Scientist: An asparagine juts from a helix in the middle of this site, on a putative quinol monooxygenase from Thermodesulfobacteriota.

The target is: MNNNLVFTVQFDIKPEYISIFEKSLLHILNNMSAEDTFVSCYLDKNLSNETRYILYEIWNEPSVEAFIENQGSKEYRTEFNENIDNWTSSEKKVTMLAPVQEWHK

The starting nanobody, numbered sequentially, is: EVQLVESGGGLVQAGGSLRLSCAASGFSVSNTIAYWYRQAPGKEREWVAAIYSDGEIEYADSVKGRFTISRDNSKNTVYLQMNSLKPEDTAVYYCNVLVKASNGRLVGYWGQGTQVTVSS

Here is the predicted structure of the unmutated complex.
Amino acid sequence: MNNNLVFTVQFDIKPEYISIFEKSLLHILNNMSAEDTFVSCYLDKNLSNETRYILYEIWNEPSVEAFIENQGSKEYRTEFNENIDNWTSSEKKVTMLAPVQEWHK
Amino acid sequence: EVQLVESGGGLVQAGGSLRLSCAASGFSVSNTIAYWYRQAPGKEREWVAAIYSDGEIEYADSVKGRFTISRDNSKNTVYLQMNSLKPEDTAVYYCNVLVKASNGRLVGYWGQGTQVTVSS
Repeated sequence: MNNNLVFTVQFDIKPEYISIFEKSLLHILNNMSAEDTFVSCYLDKNLSNETRYILYEIWNEPSVEAFIENQGSKEYRTEFNENIDNWTSSEKKVTMLAPVQEWHK
Repeated sequence: EVQLVESGGGLVQAGGSLRLSCAASGFSVSNTIAYWYRQAPGKEREWVAAIYSDGEIEYADSVKGRFTISRDNSKNTVYLQMNSLKPEDTAVYYCNVLVKASNGRLVGYWGQGTQVTVSS
């Protein structure tokens, strides 16, 4: 069975680190958008808490384990991965999702 | 239709220069964020240079002082002037532009790439 992998990532960022976080995150997002298995990503901020960022990611990877193995060690993720714990006010939250339905206009 | 077309690549000897162009159609390059990336055989694509919507510029350490990114709004084109080229600069060079869409999101587009080969 070969379904797209769908998940969200939530970051709560300390206000003083927002600028460097956004810059570092854009570096990852630009590079990952060129990966063969990348499908789409939406990056949004919570309207009620502007220090909270939510990514919605879709990948053509067969499993979470495959995604971590294939994408998690990419060199362009290193700076972000090494610093993210210093920038966040709380632990990041990853939620795995099962695709159900989509509509496009 | 949105398109980014890189050109200006080629074979050059070490110490030489090349000017890469990234011609945009379907949107204006003014007020965009534009990047140059490169990918050597067997390696991951790496960031080289950025020009932000306000005109601020950044470079990767490996190219500082040798490469210059610029934007010409009248020609709707982003450039990468590469001087003092080294064999390790050999790669396919890609243009990446973030464009603000009508829904308020930045949408990223990639060009097809142009080959740069620097011989020793």

Colleague: That is target N30. Every structure we discuss, and every gain, loss or tie, is computed rather than measured.

Scientist: Binder Y35, in CDR1, rests against that asparagine. Tell me if Y35W compromises binding.

Colleague: No, predicted binding is intact, though about the same, so the mutation isn't kept. The larger ring still just rests on N30.

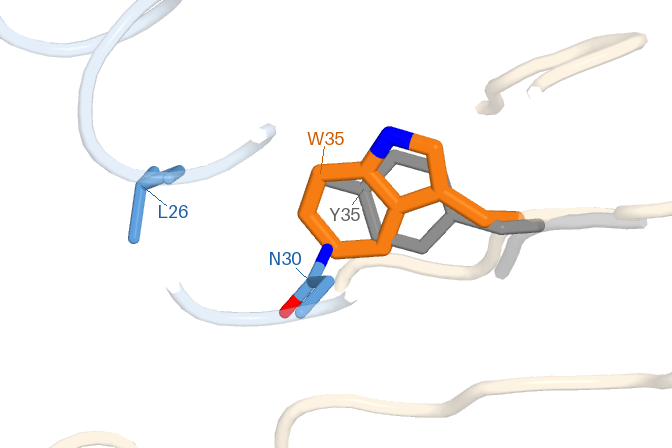
Y35W beside target L26 and N30, with the old side chain gray, the new orange and the target blue. Here and below, any dashes link polar atoms that lie close in one sampled model; the description keeps to bonds found in a majority of the models.

Scientist: Does S30R/Y35W/L98N improve binding, or is it a liability? Binder S30 has no steady partner, Y35 meets target N30, and L98, in CDR3, meets target L26.

Colleague: It improves predicted binding and becomes the best design so far. W35 now spans target L26, H27 and N30, while N98 hydrogen-bonds to N30 and binder R105 to target L43's backbone. R30 finds no partner. The amide may help the tryptophan settle, but the credit can't be divided.

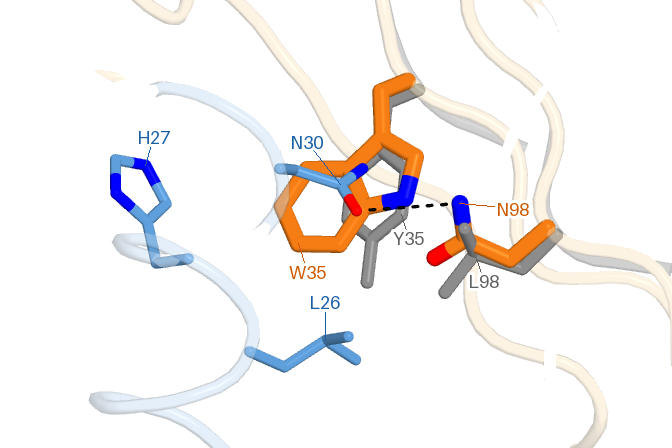
Y35W/L98N beside target L26, H27 and N30.

Scientist: I need to at least match that design. Does E58Q/N98I/R105N clear the bar? E58 pairs with target K23, N98 bonds to N30, and R105 holds Y42, L43 and D44.

Colleague: No, it is predicted to fall far short, with no reliable placement on the target. Removing two salt bridges and the amide's hydrogen bond could explain that.

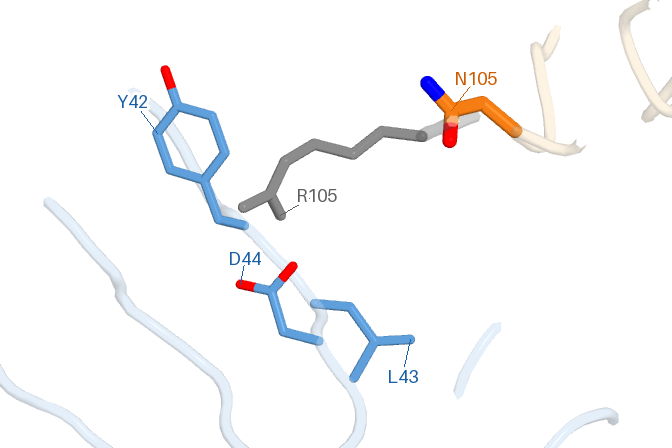
R105N beside target Y42, L43 and D44.

Scientist: Tell me if W35N/Y52E/R105M compromises binding. W35 covers the target helix, Y52 in CDR2 leans on K23, and R105 pairs with D44.

Colleague: Yes, severely, in the prediction. No trustworthy arrangement emerges, perhaps because two aromatic surfaces go and methionine offers D44 no charge.

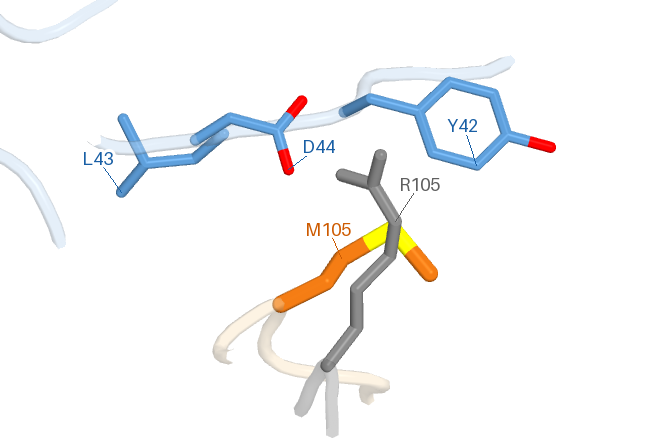
R105M beside target Y42, L43 and D44.

Scientist: Is I33L/Y52G/R105K an improvement or a liability? I33 grazes target L26, Y52 meets K23, and R105 grips the Y42–D44 strand.

Colleague: A major predicted liability, leaving the binding geometry uncertain. Lysine keeps the charge without arginine's flat, hydrogen-bonding head, though losing the tyrosine may matter as much.

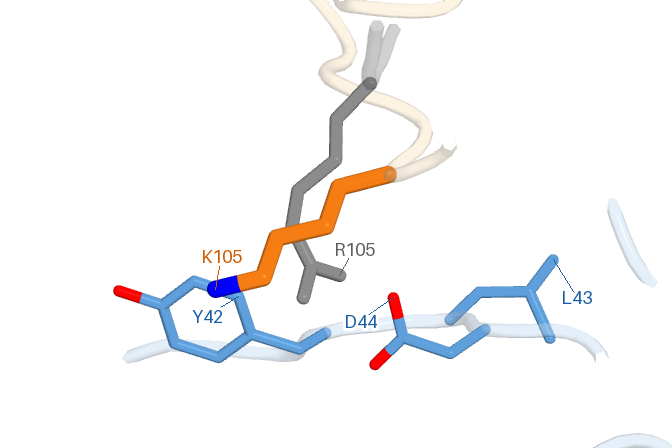
R105K beside target Y42, L43 and D44.

Scientist: N96, in CDR3, hydrogen-bonds to target N30. Does N96L at least equal the best design so far?

Colleague: Yes, it surpasses it in the prediction and is kept. Leucine packs against N30, and binder N98 loses its bond there. New hydrogen bonds join binder E44 to target Y76's backbone, and binder R45's backbone to target N31. Nonpolar packing may seat the nanobody better.

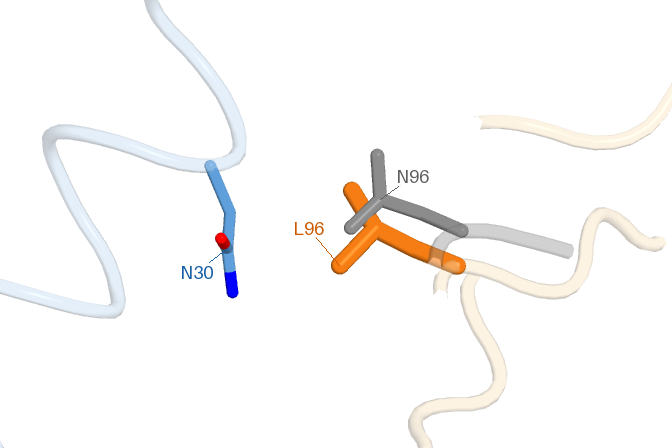
N96L beside target N30.

Scientist: W35 now lies against target L26 and H27. Tell me if the reversal W35Y compromises binding.

Colleague: Yes, modelled binding weakens, so tryptophan stays. Tyrosine keeps H27 but misses L26, and a new bond from binder Y37 to H27 doesn't compensate. The broader ring apparently matters in this setting.

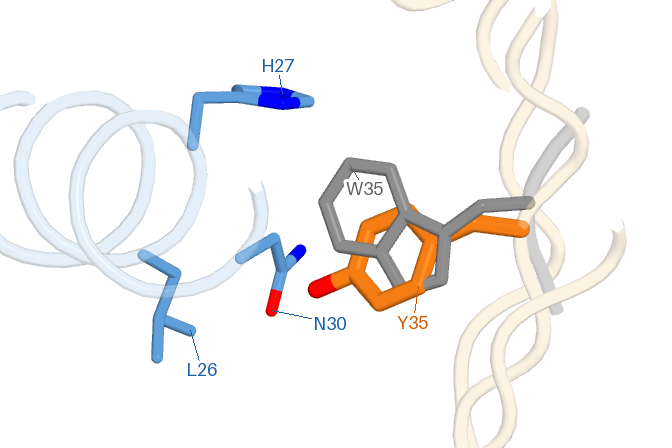
W35Y beside target L26, H27 and N30.

Scientist: Does W35S/Y52Q/L96F help or hurt? W35 covers target L26 and H27, Y52 meets K23, and L96 meets N30.

Colleague: It hurts predicted binding badly. Phenylalanine still reaches N30, but S35 and Q52 hold nothing steadily, and binder W47 leaves H27. Stripping aromatic cover from the helix is the likely cost.

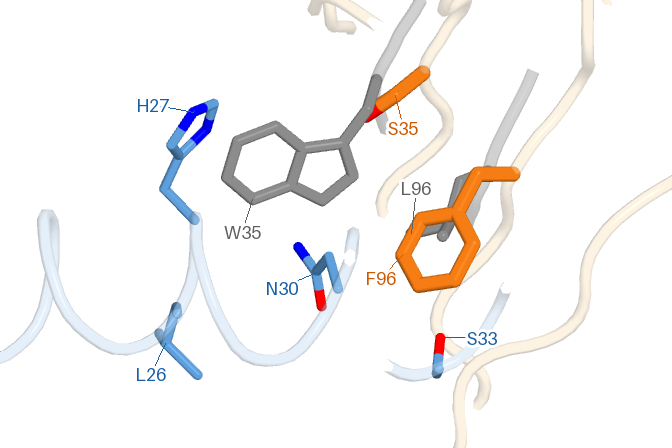
W35S/L96F beside target L26, H27, N30 and S33.

Scientist: Does Y52S/N98S/R105L meet the bar? Y52 touches target K23, N98 brushes L26 and N30, and R105 engages Y42 and D44.

Colleague: No, the prediction falls far below it and gives no dependable pose. Leucine cannot form a salt bridge, and serine probably can't replace the ring.

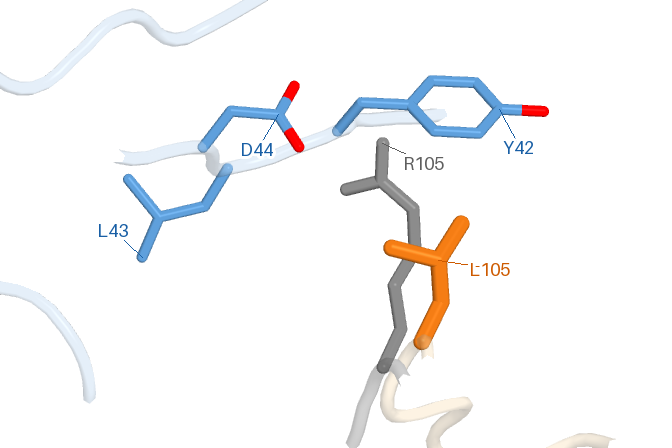
R105L beside target Y42, L43 and D44.

Scientist: This step is A34M/I57L/V99Y, one mutation per CDR, at binder positions with no lasting target contact. Improvement or liability?

Colleague: A predicted improvement, and all three carry forward. None gains a steady contact, and binder E58 loses its salt bridge to K23, so the contacts don't explain it.

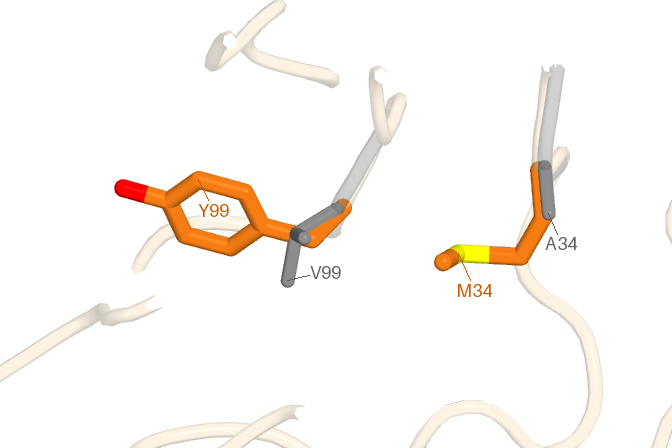
A34M/V99Y, with no target residue close enough to draw.

Scientist: Tell me if I33V/E58Y/R105V compromises binding. I33 and E58 only skim target L26 and H27 respectively, while R105 holds the strand.

Colleague: Yes, computed binding drops sharply, and the placement is unresolved. Short, uncharged valine presumably can't hold the strand, though the other mutations may contribute.

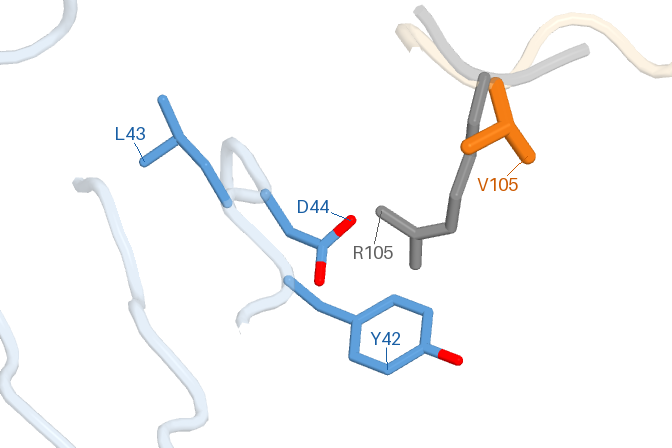
R105V beside target Y42, L43 and D44.

Scientist: W35Y/L96N/N98L restores three starting residues. W35 and L96 press on the target helix, and N98 grazes it. Is that a gain or a liability?

Colleague: A large predicted liability, with no convincing pose. It probably undoes the fit around target L26 and N30, which keeping R105 can't offset.

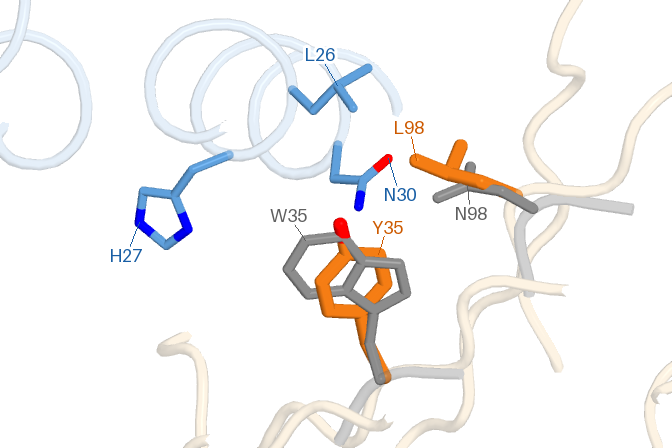
W35Y/N98L beside target L26, H27 and N30.

Scientist: N103, in CDR3, has no steady target partner. Is N103S at least as good as the best design so far?

Colleague: Yes, it roughly matches it in the prediction, but isn't adopted. Serine is also unengaged. Binder Y52's contact with K23 and R105's bond to L43 drop out at no evident cost.

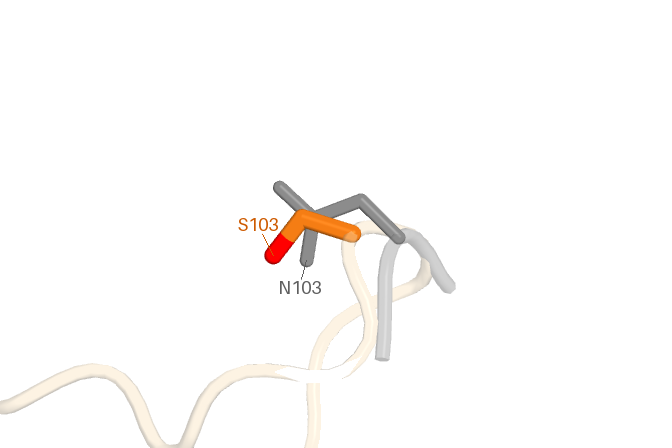
N103S, with no target residue close enough to draw.

Scientist: Tell me if S28T compromises binding. That CDR1 serine makes no regular contact.

Colleague: No, expected binding holds level, and serine stays. Threonine's extra methyl seems to have nothing on the target to touch.

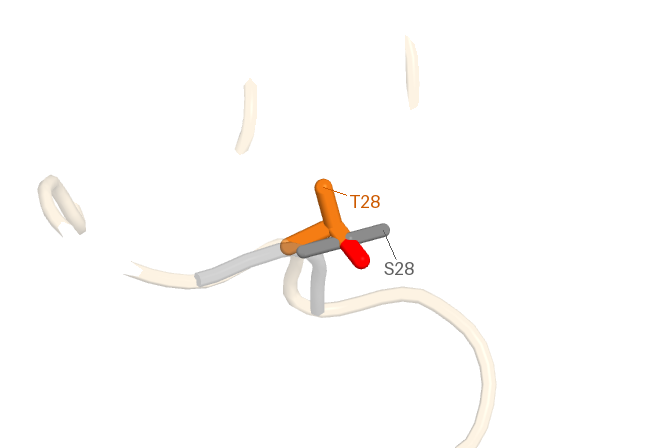
S28T, with no target residue near enough to show.

Scientist: L96 sits against target N30. Does L96N alone help, or is it a liability?

Colleague: It's a serious predicted liability. Binder N96 and N98 both regain hydrogen bonds to N30, while R45 loses its bond to N31. Those amides must give up water to pair, so they may earn less than leucine's packing.

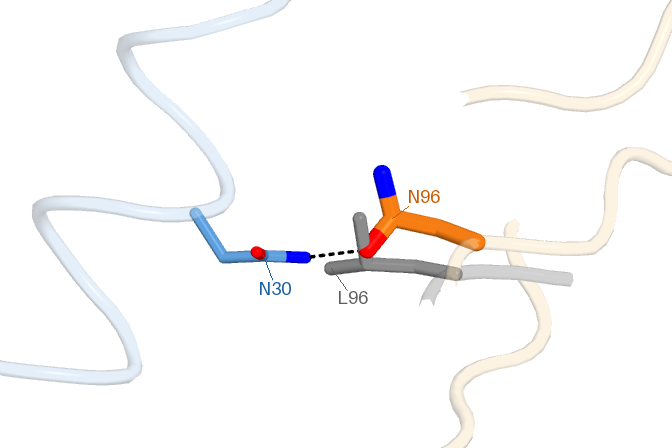
L96N beside target N30.

Scientist: Does E56N/L96E/N98T clear the bar? E56, in CDR2, pairs with target K23, L96 meets N30, and N98 skims L26 and N30.

Colleague: No, it is predicted to miss widely. N56 lets go of K23, although binder E58 takes over the salt bridge, and E96 and T98 merely graze the helix. A charge in leucine's place is plausibly costly.

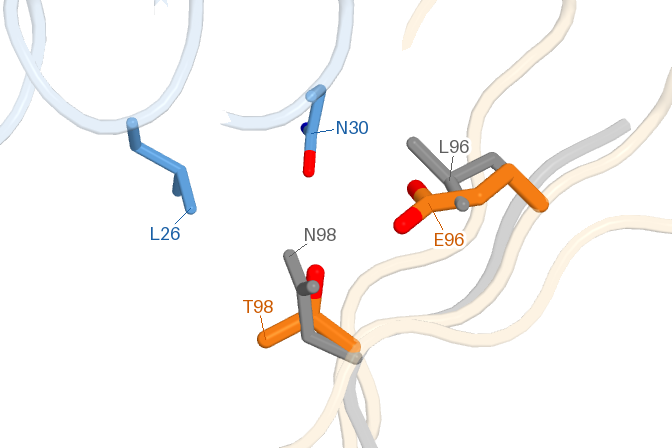
L96E/N98T beside target L26 and N30.

Scientist: Tell me if I33F/Y52I/R105Q compromises binding. I33 brushes target L26, Y52 rests on K23, and R105 grips the strand.

Colleague: Yes, predicted binding suffers greatly, and no clear pose remains. Glutamine can hydrogen-bond but lacks the charge for D44, which may compound the loss of Y52's ring.

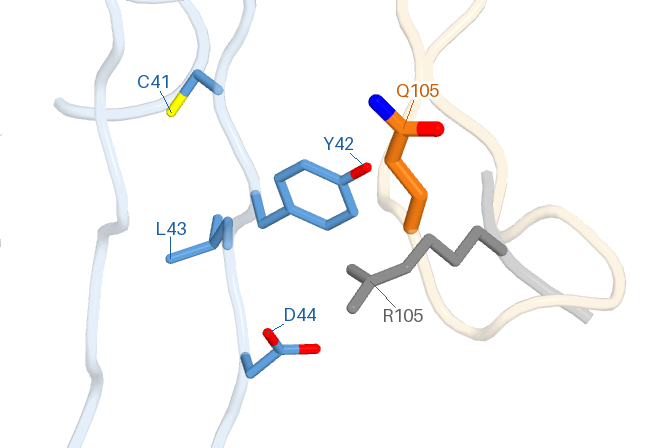
R105Q beside target C41, Y42, L43 and D44.

Scientist: Which design comes out best?

Colleague: The one carrying S30R/A34M/Y35W/I57L/N96L/L98N/V99Y. It is predicted to bind far better than the start, with moderate confidence in its interface.

Its sequence is: EVQLVESGGGLVQAGGSLRLSCAASGFSVRNTIMWWYRQAPGKEREWVAAIYSDGELEYADSVKGRFTISRDNSKNTVYLQMNSLKPEDTAVYYCLVNYKASNGRLVGYWGQGTQVTVSS

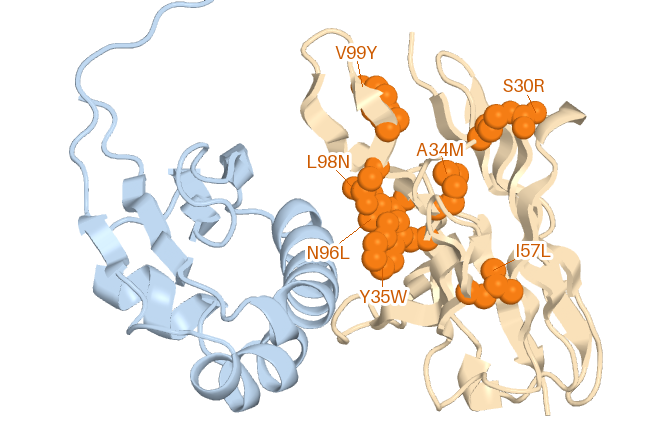
The final complex, with the target pale blue, the binder pale orange and side chains that differ from the start as orange spheres.

Scientist: So what does this target want from a binder?

Colleague: The predictions favor covering its helix, with a broad aromatic at binder position 35 over L26, H27 and N30, and leucine at 96 against N30. Single reversals support both, although tryptophan helps only alongside other mutations. Binder framework residues Y37, R45, W47 and W110 complete that cover, and E44 meets target K74 through Y76.

They also favor binder R105 against the Y42–D44 strand, and aromatic Y52 plus a nearby acid facing target K23. That evidence is less direct, since those positions change only in combinations. Still, every variant lacking R105 fares far worse, even with lysine. The predictions argue against replacing it, shrinking the aromatics, or putting a polar side chain at 96, even one that adds hydrogen bonds.